Biochemist: The target is a bacterial thioredoxin-dependent peroxiredoxin: MTAAVLALAALGEFAHAYPLKVGAVAPDFSAPAGDGTQFKLADYLGRKPVVLFFYPKDGTPGCTKEVCSVRDAFPEIRKFDAVVAGLSYDSVESHQRFAAKHSLPFPLLSDPDGAIAKLYGAYRRIFAKRITFVIGLDKKIAYVDLAVDPEVHGQELVKVLAGLSAEKSR

The starting minibinder is: ELNFENEPPMSPEEFLEIVREMRDEFFEEFIKWFVQAKEEGDKEGMKESKELIEESLEKFKLLIEKFLR

Predicted complex (target, then binder):
């Protein structure tokens, strides 16, 4: 357990060696974002679907394709009233530049010690694993993508959110 | 900054996985970008790619130190 994990454990949260599975309770957290805000997951849990996509590093070709794919699909994602946030170990300053360069309409969250990645089991030394989680309105993981394809990730998320929306309808 | 104090030793498999990703996604691609930016006269691109190369070097040093433990 790291010092950051101990602080989060006061809320009943635990570090995980493996990615959370569908049905797991989504661990709560707060993190600073590149847009100058503080992202608080609790503001959305139970109220909106939440997409959290972990990625290795700002500025790499794979991560650039991934964030741009999600950006391009964002108008469709918004139709499901979903919140989207990306996470990496990069600084708030790096996130600000990366988001501005690509006109990203969602926050990038700074997890410099990997504490949030550990909560979700997306932790890897040096930089996070490329894993996406979707949290449903029941505050549980509804979907996990362990093999994100950066080029089409946005459209994959649209399909996932549409499927979740259909399940909630009568 | 990343904290490894309470983590298990890094396996050779984990080390090599990270090295391969840094080779392919960080070094090769940032260096290609740096060269292309120089050829195009893109001073902002040269600065940005150079900073990413330097950050990648620092992360690689940390990786080696953690594997040697």
């Amino acid at each position: 357990m790291t010092a950051a994990v101990l602080a989060l454990a006061a809320l009943g949260e635990f570090a995980h060696a493996y990615p959370l599975k569908v049905g797991a309770v989504a661990p709560d957290f707060s993190a600073p974002a590149g847009d100058g805000t503080q992202f608080k997951l609790a503001d959305y849990l139970g109220r909106k679907p939440v997409v959290l996509f972990f990625y290795p590093k700002d500025g790499t070709p794979g991560c650039t394709k991934e964030v741009c794919s999600v950006r391009d699909a964002f108008p469709e994602i918004r139709k499901f009233d979903a919140v989207v946030a990306g996470l990496s170990y990069d600084s708030v300053e790096s996130h600000q530049r990366f988001a501005a360069k690509h006109s990203l309409p969602f926050p990038l969250l700074s997890d410099p010690d990997g504490a949030i990645a550990k909560l979700y089991g997306a932790y890897r030394r040096i930089f996070a694993k490329r894993i996406t989680f979707v949290i449903g309105l029941d505050k549980k993981i509804a979907y996990v993508d362990l093999a994100v394809d950066p080029e089409v990730h946005g459209q994959e998320l649209v399909k996932v959110l549409a499927g979740l929306s259909a399940e909630k309808s009568r | 900054e990343l904290n490894f104090e309470n983590e298990p030793p890094m396996s050779p498999e984990e080390f090599l996985e990270i090295v391969r990703e840094m080779r392919d996604e960080f070094f090769e691609e940032f260096i290609k970008w740096f060269v292309q930016a120089k050829e195009e006269g893109d001073k902002e691109g040269m600065k940005e790619s150079k900073e990413l190369i330097e950050e990648s070097l620092e992360k690689f040093k940390l990786l080696i130190e953690k594997f040697l433990r």

Structural biologist: All structures and binding outcomes here are computer predictions, not measurements.

Biochemist: In the binder's first helix, F26 rests against target K57, T60 and F127, and E29 against target P61. Does F26H with E29D improve binding?

Structural biologist: No, predicted binding is on a par, so the start remains our baseline. Both new residues keep those partners, suggesting that histidine's ring can substitute for phenylalanine's.

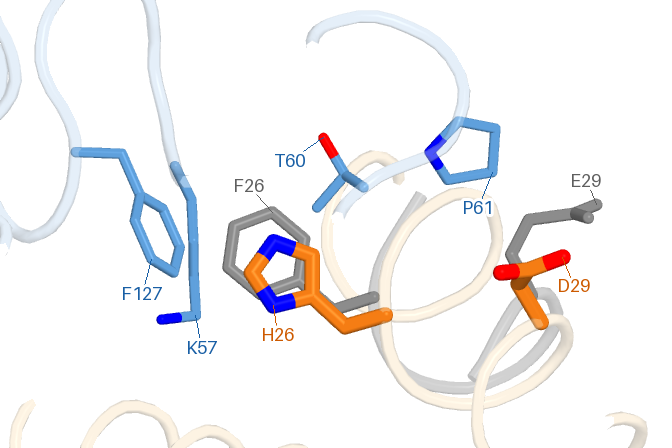
F26H and E29D beside target K57, T60, P61 and F127, with old side chains gray, new ones orange and target residues blue. Each close-up shows one of several predicted models, with close polar atoms joined by dashes; the discussion ignores those that don't recur across predictions.

Biochemist: In the binder's opening loop, F4 has no steady contact and M10 lies against target R125. Is F4Y with M10V an improvement?

Structural biologist: No, a predicted regression. The variant has no reliable placement on the target, and neither change can be blamed alone.

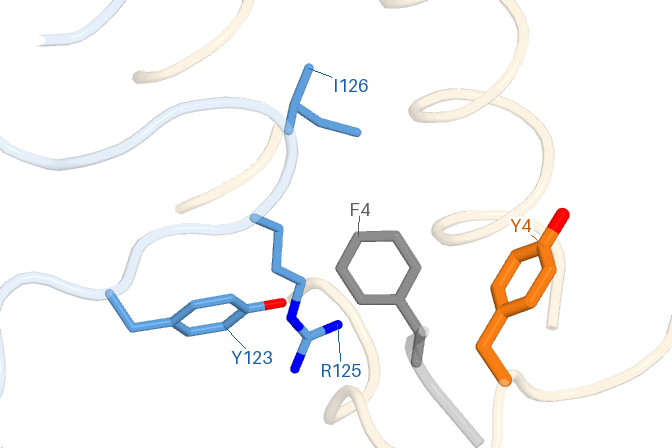
F4Y, overlaid on the baseline pose, near target Y123, R125 and I126.

Biochemist: Binder P9 only grazes target R125. Does P9Q sacrifice binding strength?

Structural biologist: Yes, predicted strength drops, and the pose becomes uncertain. Proline restricts the backbone, so it may hold this loop in shape for its neighbours.

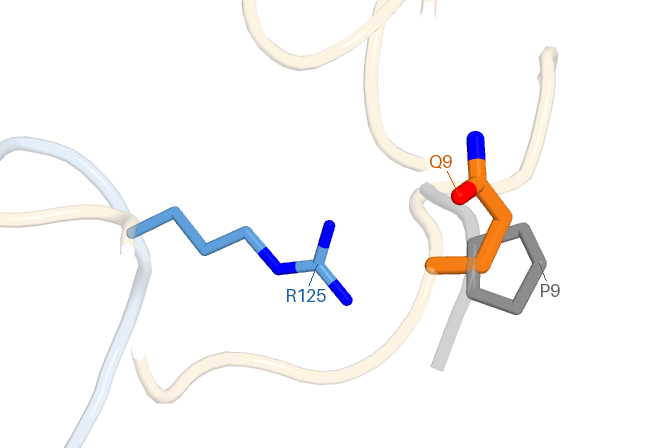
P9Q, overlaid on the baseline pose, near target R125.

Biochemist: Binder L2, in the same loop, has no consistent partner. Does L2P improve binding?

Structural biologist: No, computed binding is comparable. Proline touches target D113, apparently to little benefit.

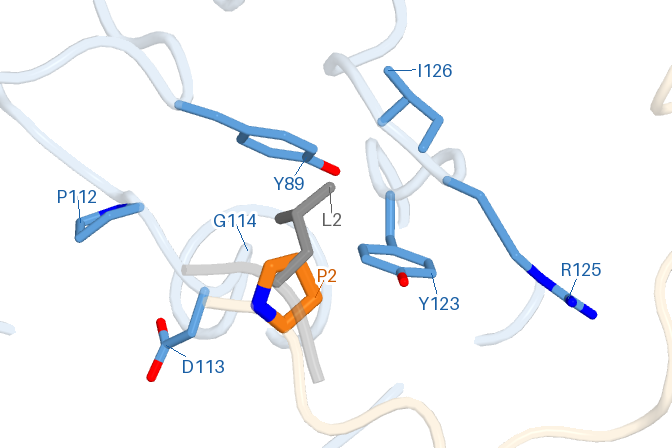
L2P near target Y89, P112, D113 and I126.

Biochemist: In the first helix, binder M22 contacts target F127, and binder F30 contacts target G59 and T60. Is M22R with F30Y an improvement?

Structural biologist: No, a large predicted regression, with no dependable pose. Burying arginine's charge or tyrosine's hydroxyl could be costly, but their effects can't be separated.

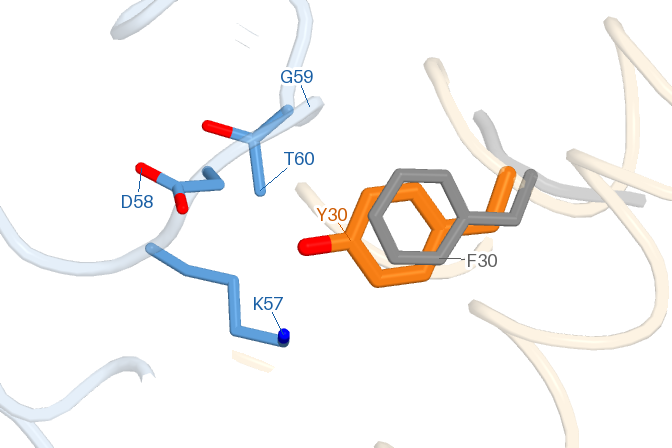
F30Y, overlaid on the baseline pose, near target G59 and T60.

Biochemist: Returning to binder M10, which leans on target R125, does M10R sacrifice strength?

Structural biologist: Yes, modelled binding weakens, and no clear pose emerges. Methionine probably suits the hydrocarbon stretch of target R125, whereas another arginine would repel its charge.

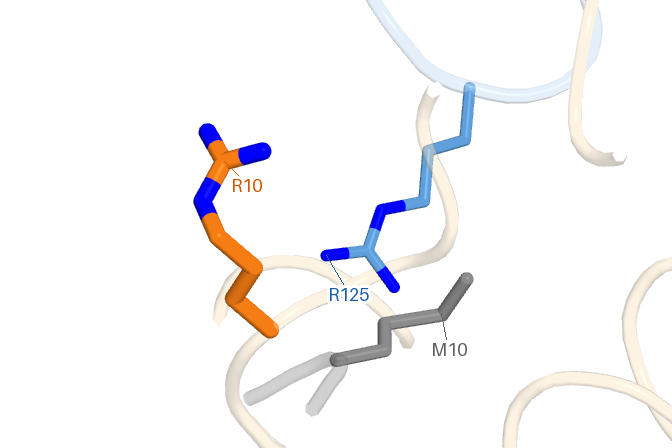
M10R, overlaid on the baseline pose, beside target R125.

Biochemist: K66, in the binder's second helix, makes no steady contact. Does K66L improve binding?

Structural biologist: Yes, predicted binding improves, making this the baseline. Leucine brushes target R125 and I126, and binder E17 gains a salt bridge to target R124, though binder E14, E48 and L63 lose packing. Removing a positive charge near the target's arginines may be what helps.

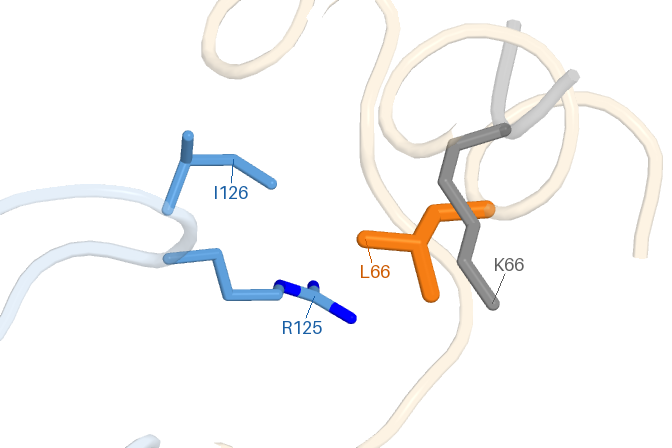
K66L beside target R125 and I126.

Biochemist: Binder E14, in the first helix, forms a salt bridge with target R125. Is E14D an improvement?

Structural biologist: No, it is predicted to be neither better nor worse. The shorter aspartate loses the bridge, which therefore seems dispensable.

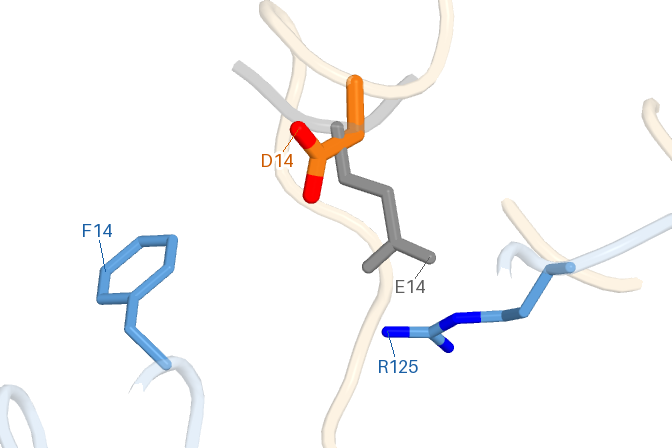
E14D near the target's F14 and R125.

Biochemist: Further along, binder E25 hydrogen-bonds to the backbone of target G62. Does E25D sacrifice strength?

Structural biologist: No, computed strength is preserved, and the baseline stands. Aspartate only skims target T60, P61, G62 and R130, so that hydrogen bond probably contributes little.

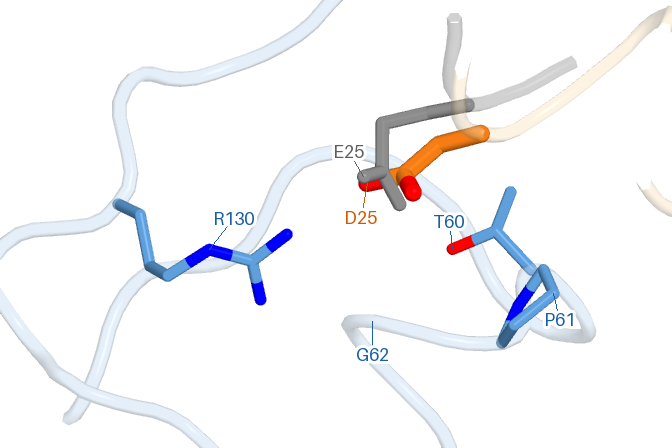
E25D beside target T60, P61, G62 and R130.

Biochemist: The binder's loop residue E7 forms salt bridges with target K118 and R125 and a hydrogen bond with target Y123. Binder E14 also pairs with R125. Does E7I with E14F improve binding?

Structural biologist: No, predicted binding declines sharply, leaving no trustworthy pose. Two acids facing a basic patch become hydrophobic. Since E14D lost its bridge harmlessly, I suspect E7I, although the bulky phenylalanine could also hurt.

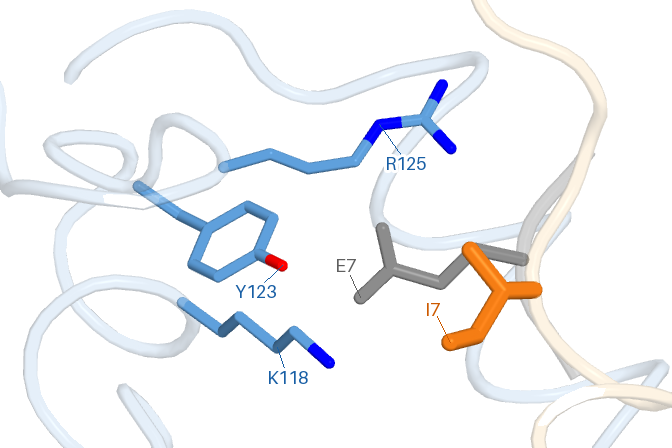
E7I, overlaid on the baseline pose, near target K118, Y123 and R125.

Biochemist: Binder E29 sits against target P61. Is E29P an improvement?

Structural biologist: Yes, a predicted improvement, and it joins the baseline. Proline keeps that contact, binder L63 regains target I126, and binder E25 loses its bond to target G62. Proline often disrupts helices, but here its nonpolar ring may suit the target's proline better than an acid does.

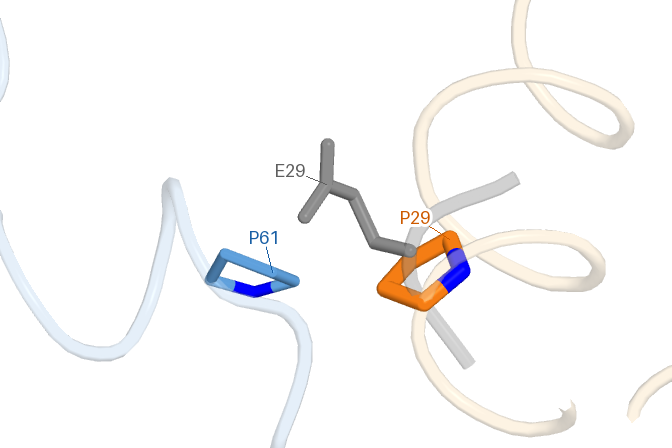
E29P beside target P61.

Biochemist: In the second helix, binder E55 forms a salt bridge with target K57 but lies near the target's acidic D90. Does E55Y sacrifice strength?

Structural biologist: No, expected strength holds, with no change of baseline. Tyrosine lies against target K57, so packing and reduced repulsion may offset the lost bridge.

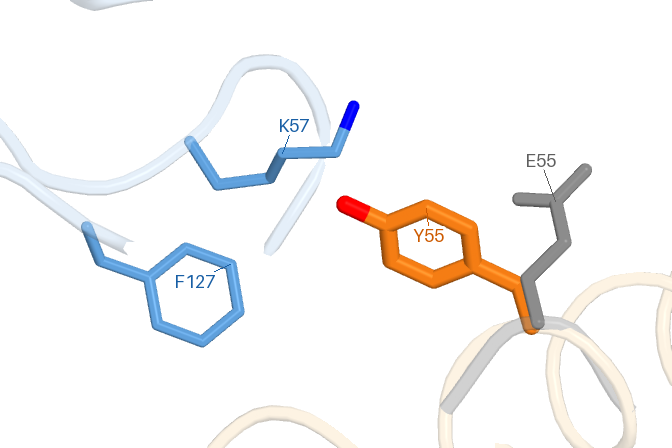
E55Y near target K57 and F127, with the old binder overlaid on the new pose.

Biochemist: Binder F30 contacts target G59 and T60, while binder W33, a turn later, grazes target K101. Does F30L with W33D improve binding?

Structural biologist: Yes, modelled binding improves, and both are carried forward. Leucine meets target T60 and P61, while aspartate just reaches P61. Binder E25 gains a salt bridge to target R130, binder L52 meets target G59, and binder E55 settles against target K57, clear of D90. Smaller side chains may let the helices seat differently, but neither change earns the credit alone.

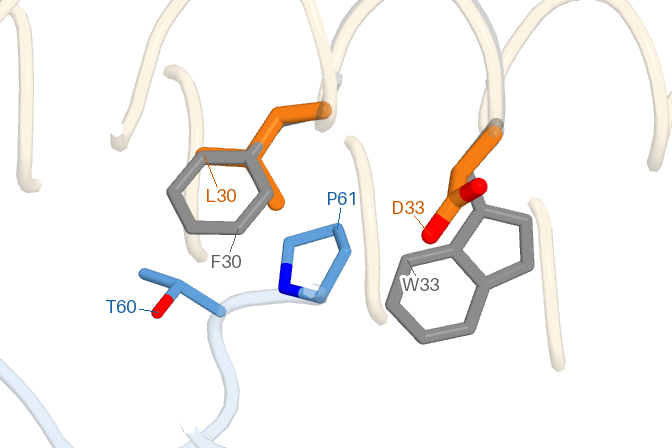
F30L and W33D near target T60 and P61, with the old binder overlaid on the new pose.

Biochemist: Binder F26 now nestles among target P56, K57, T60 and F127. Is F26V an improvement?

Structural biologist: No, the predicted regression is severe. Valine keeps only T60, and binder I18 and E21 lose target F127. With histidine tolerated earlier, this site seems to need a ring's size and flat face.

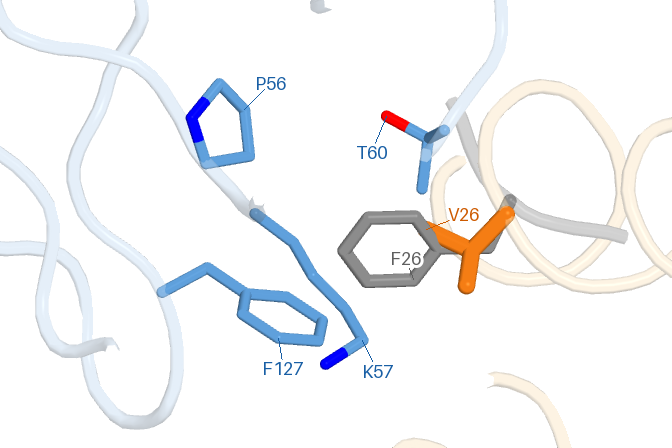
F26V among target P56, K57, T60 and F127.

Biochemist: At the binder's tip, E1 lightly touches target P112 and D113. Does E1M sacrifice strength?

Structural biologist: No, predicted strength is preserved, and the baseline keeps E1. Methionine makes a backbone-to-backbone hydrogen bond with target P112, with no evident gain.

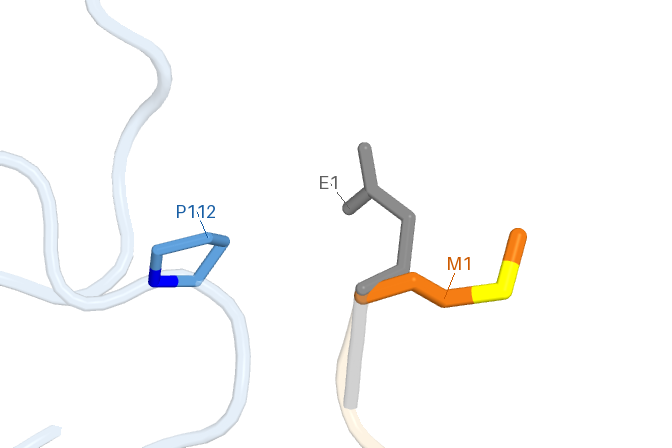
E1M beside target P112.

Biochemist: Binder L2 now fits against target Y89, D113 and I126, with a backbone hydrogen bond to target P112. Does L2I improve binding?

Structural biologist: No, computed binding declines. Isoleucine loses I126 and the backbone bond, and binder E7 loses its bridge to target R125. Branching next to the backbone may spoil the fit. Proline was tolerated here, but in a baseline where L2 had no steady contact to lose.

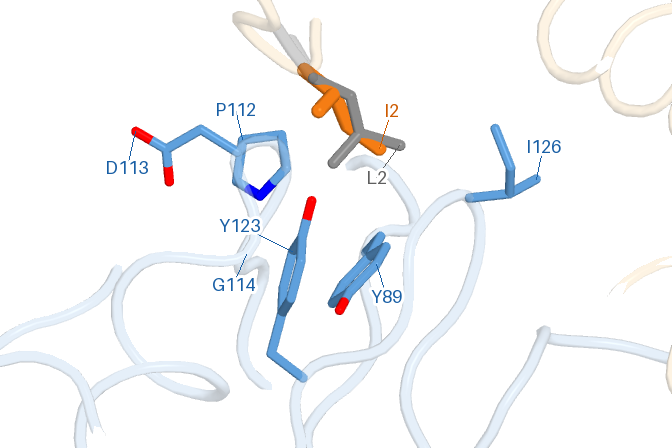
L2I near target Y89, P112, D113 and I126.

Biochemist: Binder K59, in the second helix, lies against target I126. Is K59V an improvement?

Structural biologist: No, a large regression is predicted. Valine hardly reaches I126, and binder F26 and L30 lose target P56 and T60, respectively. Lysine's long hydrocarbon stem probably supplies the packing, and valine also suits helices less well.

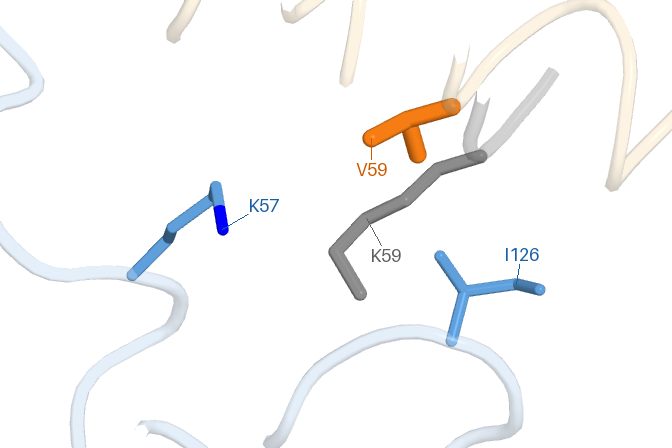
K59V near target K57 and I126.

Biochemist: Binder D33 skims target P61, and binder E55 both packs and pairs its charge with target K57. Does D33W with E55H sacrifice strength?

Structural biologist: No, predicted strength improves, and both enter the baseline. The restored tryptophan rests on target P61 and histidine on target K57. Binder E25 gains target P56, while binder L30 loses target T60. Better coverage of P61 may help, though neither change is isolated. The earlier gain may not have needed aspartate at 33.

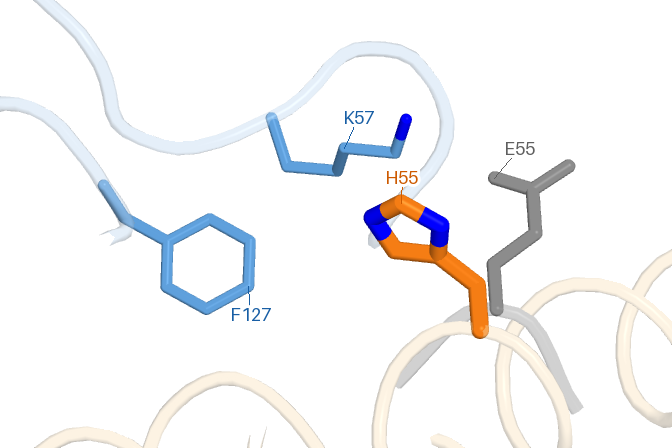
E55H near target K57 and F127.

Biochemist: Binder E1 still grazes target P112 and D113. Does E1M improve binding on this baseline?

Structural biologist: No, predicted binding is on a par, so E1 stays. Methionine makes the same faint contacts, suggesting this side chain matters little.

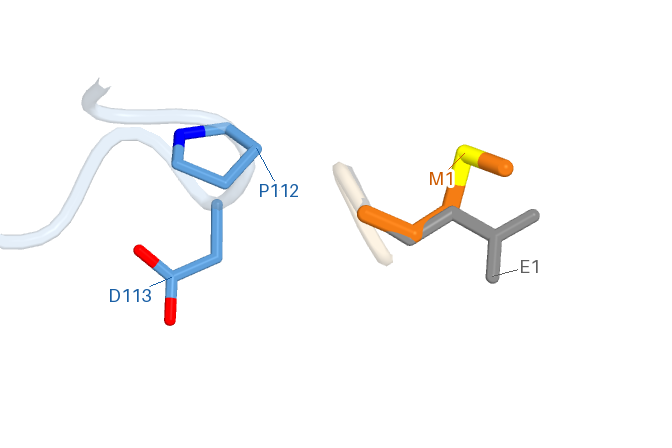
E1M beside target P112 and D113.

Biochemist: Which design ranks best overall?

Structural biologist: The one carrying E29P, F30L, E55H and K66L, with W33 restored. It is predicted to bind far better than the start, with a confidently modelled interface.

Its sequence is: ELNFENEPPMSPEEFLEIVREMRDEFFEPLIKWFVQAKEEGDKEGMKESKELIEHSLEKFKLLIELFLR

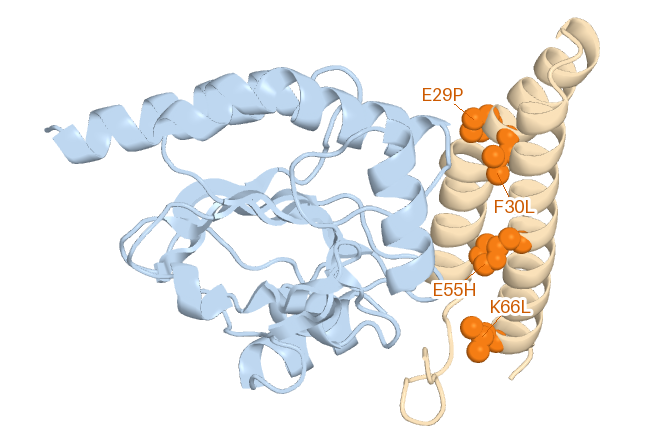
The final complex, with the target pale blue, the binder pale orange and side chains that differ from the start as orange spheres.

Biochemist: What does this target want from a binder?

Structural biologist: In the binder's loop, the predictions favor leucine at 2 against target Y89 and I126, proline at 9, and methionine at 10 against target R125. Acids face the target's basic patch, with binder E7 reaching K118 and R125, and binder E17 and E21 reaching R124, though none of those acids is varied alone.

In the helices, they favor a ring at binder 26 against target P56, K57, T60 and F127, and a long side chain at binder 59 against target I126. Binder P29, L30 and W33 give target P61 a nonpolar surround, and binder M22 covers target F127. Leucine is preferred to lysine at binder 66, while a ring at binder 55 can replace the salt bridge to target K57.

They disfavor valine at binder 26 or 59, isoleucine at 2, glutamine at 9 and arginine at 10. The pairs to avoid are F4Y with M10V and, above all, M22R with F30Y and E7I with E14F.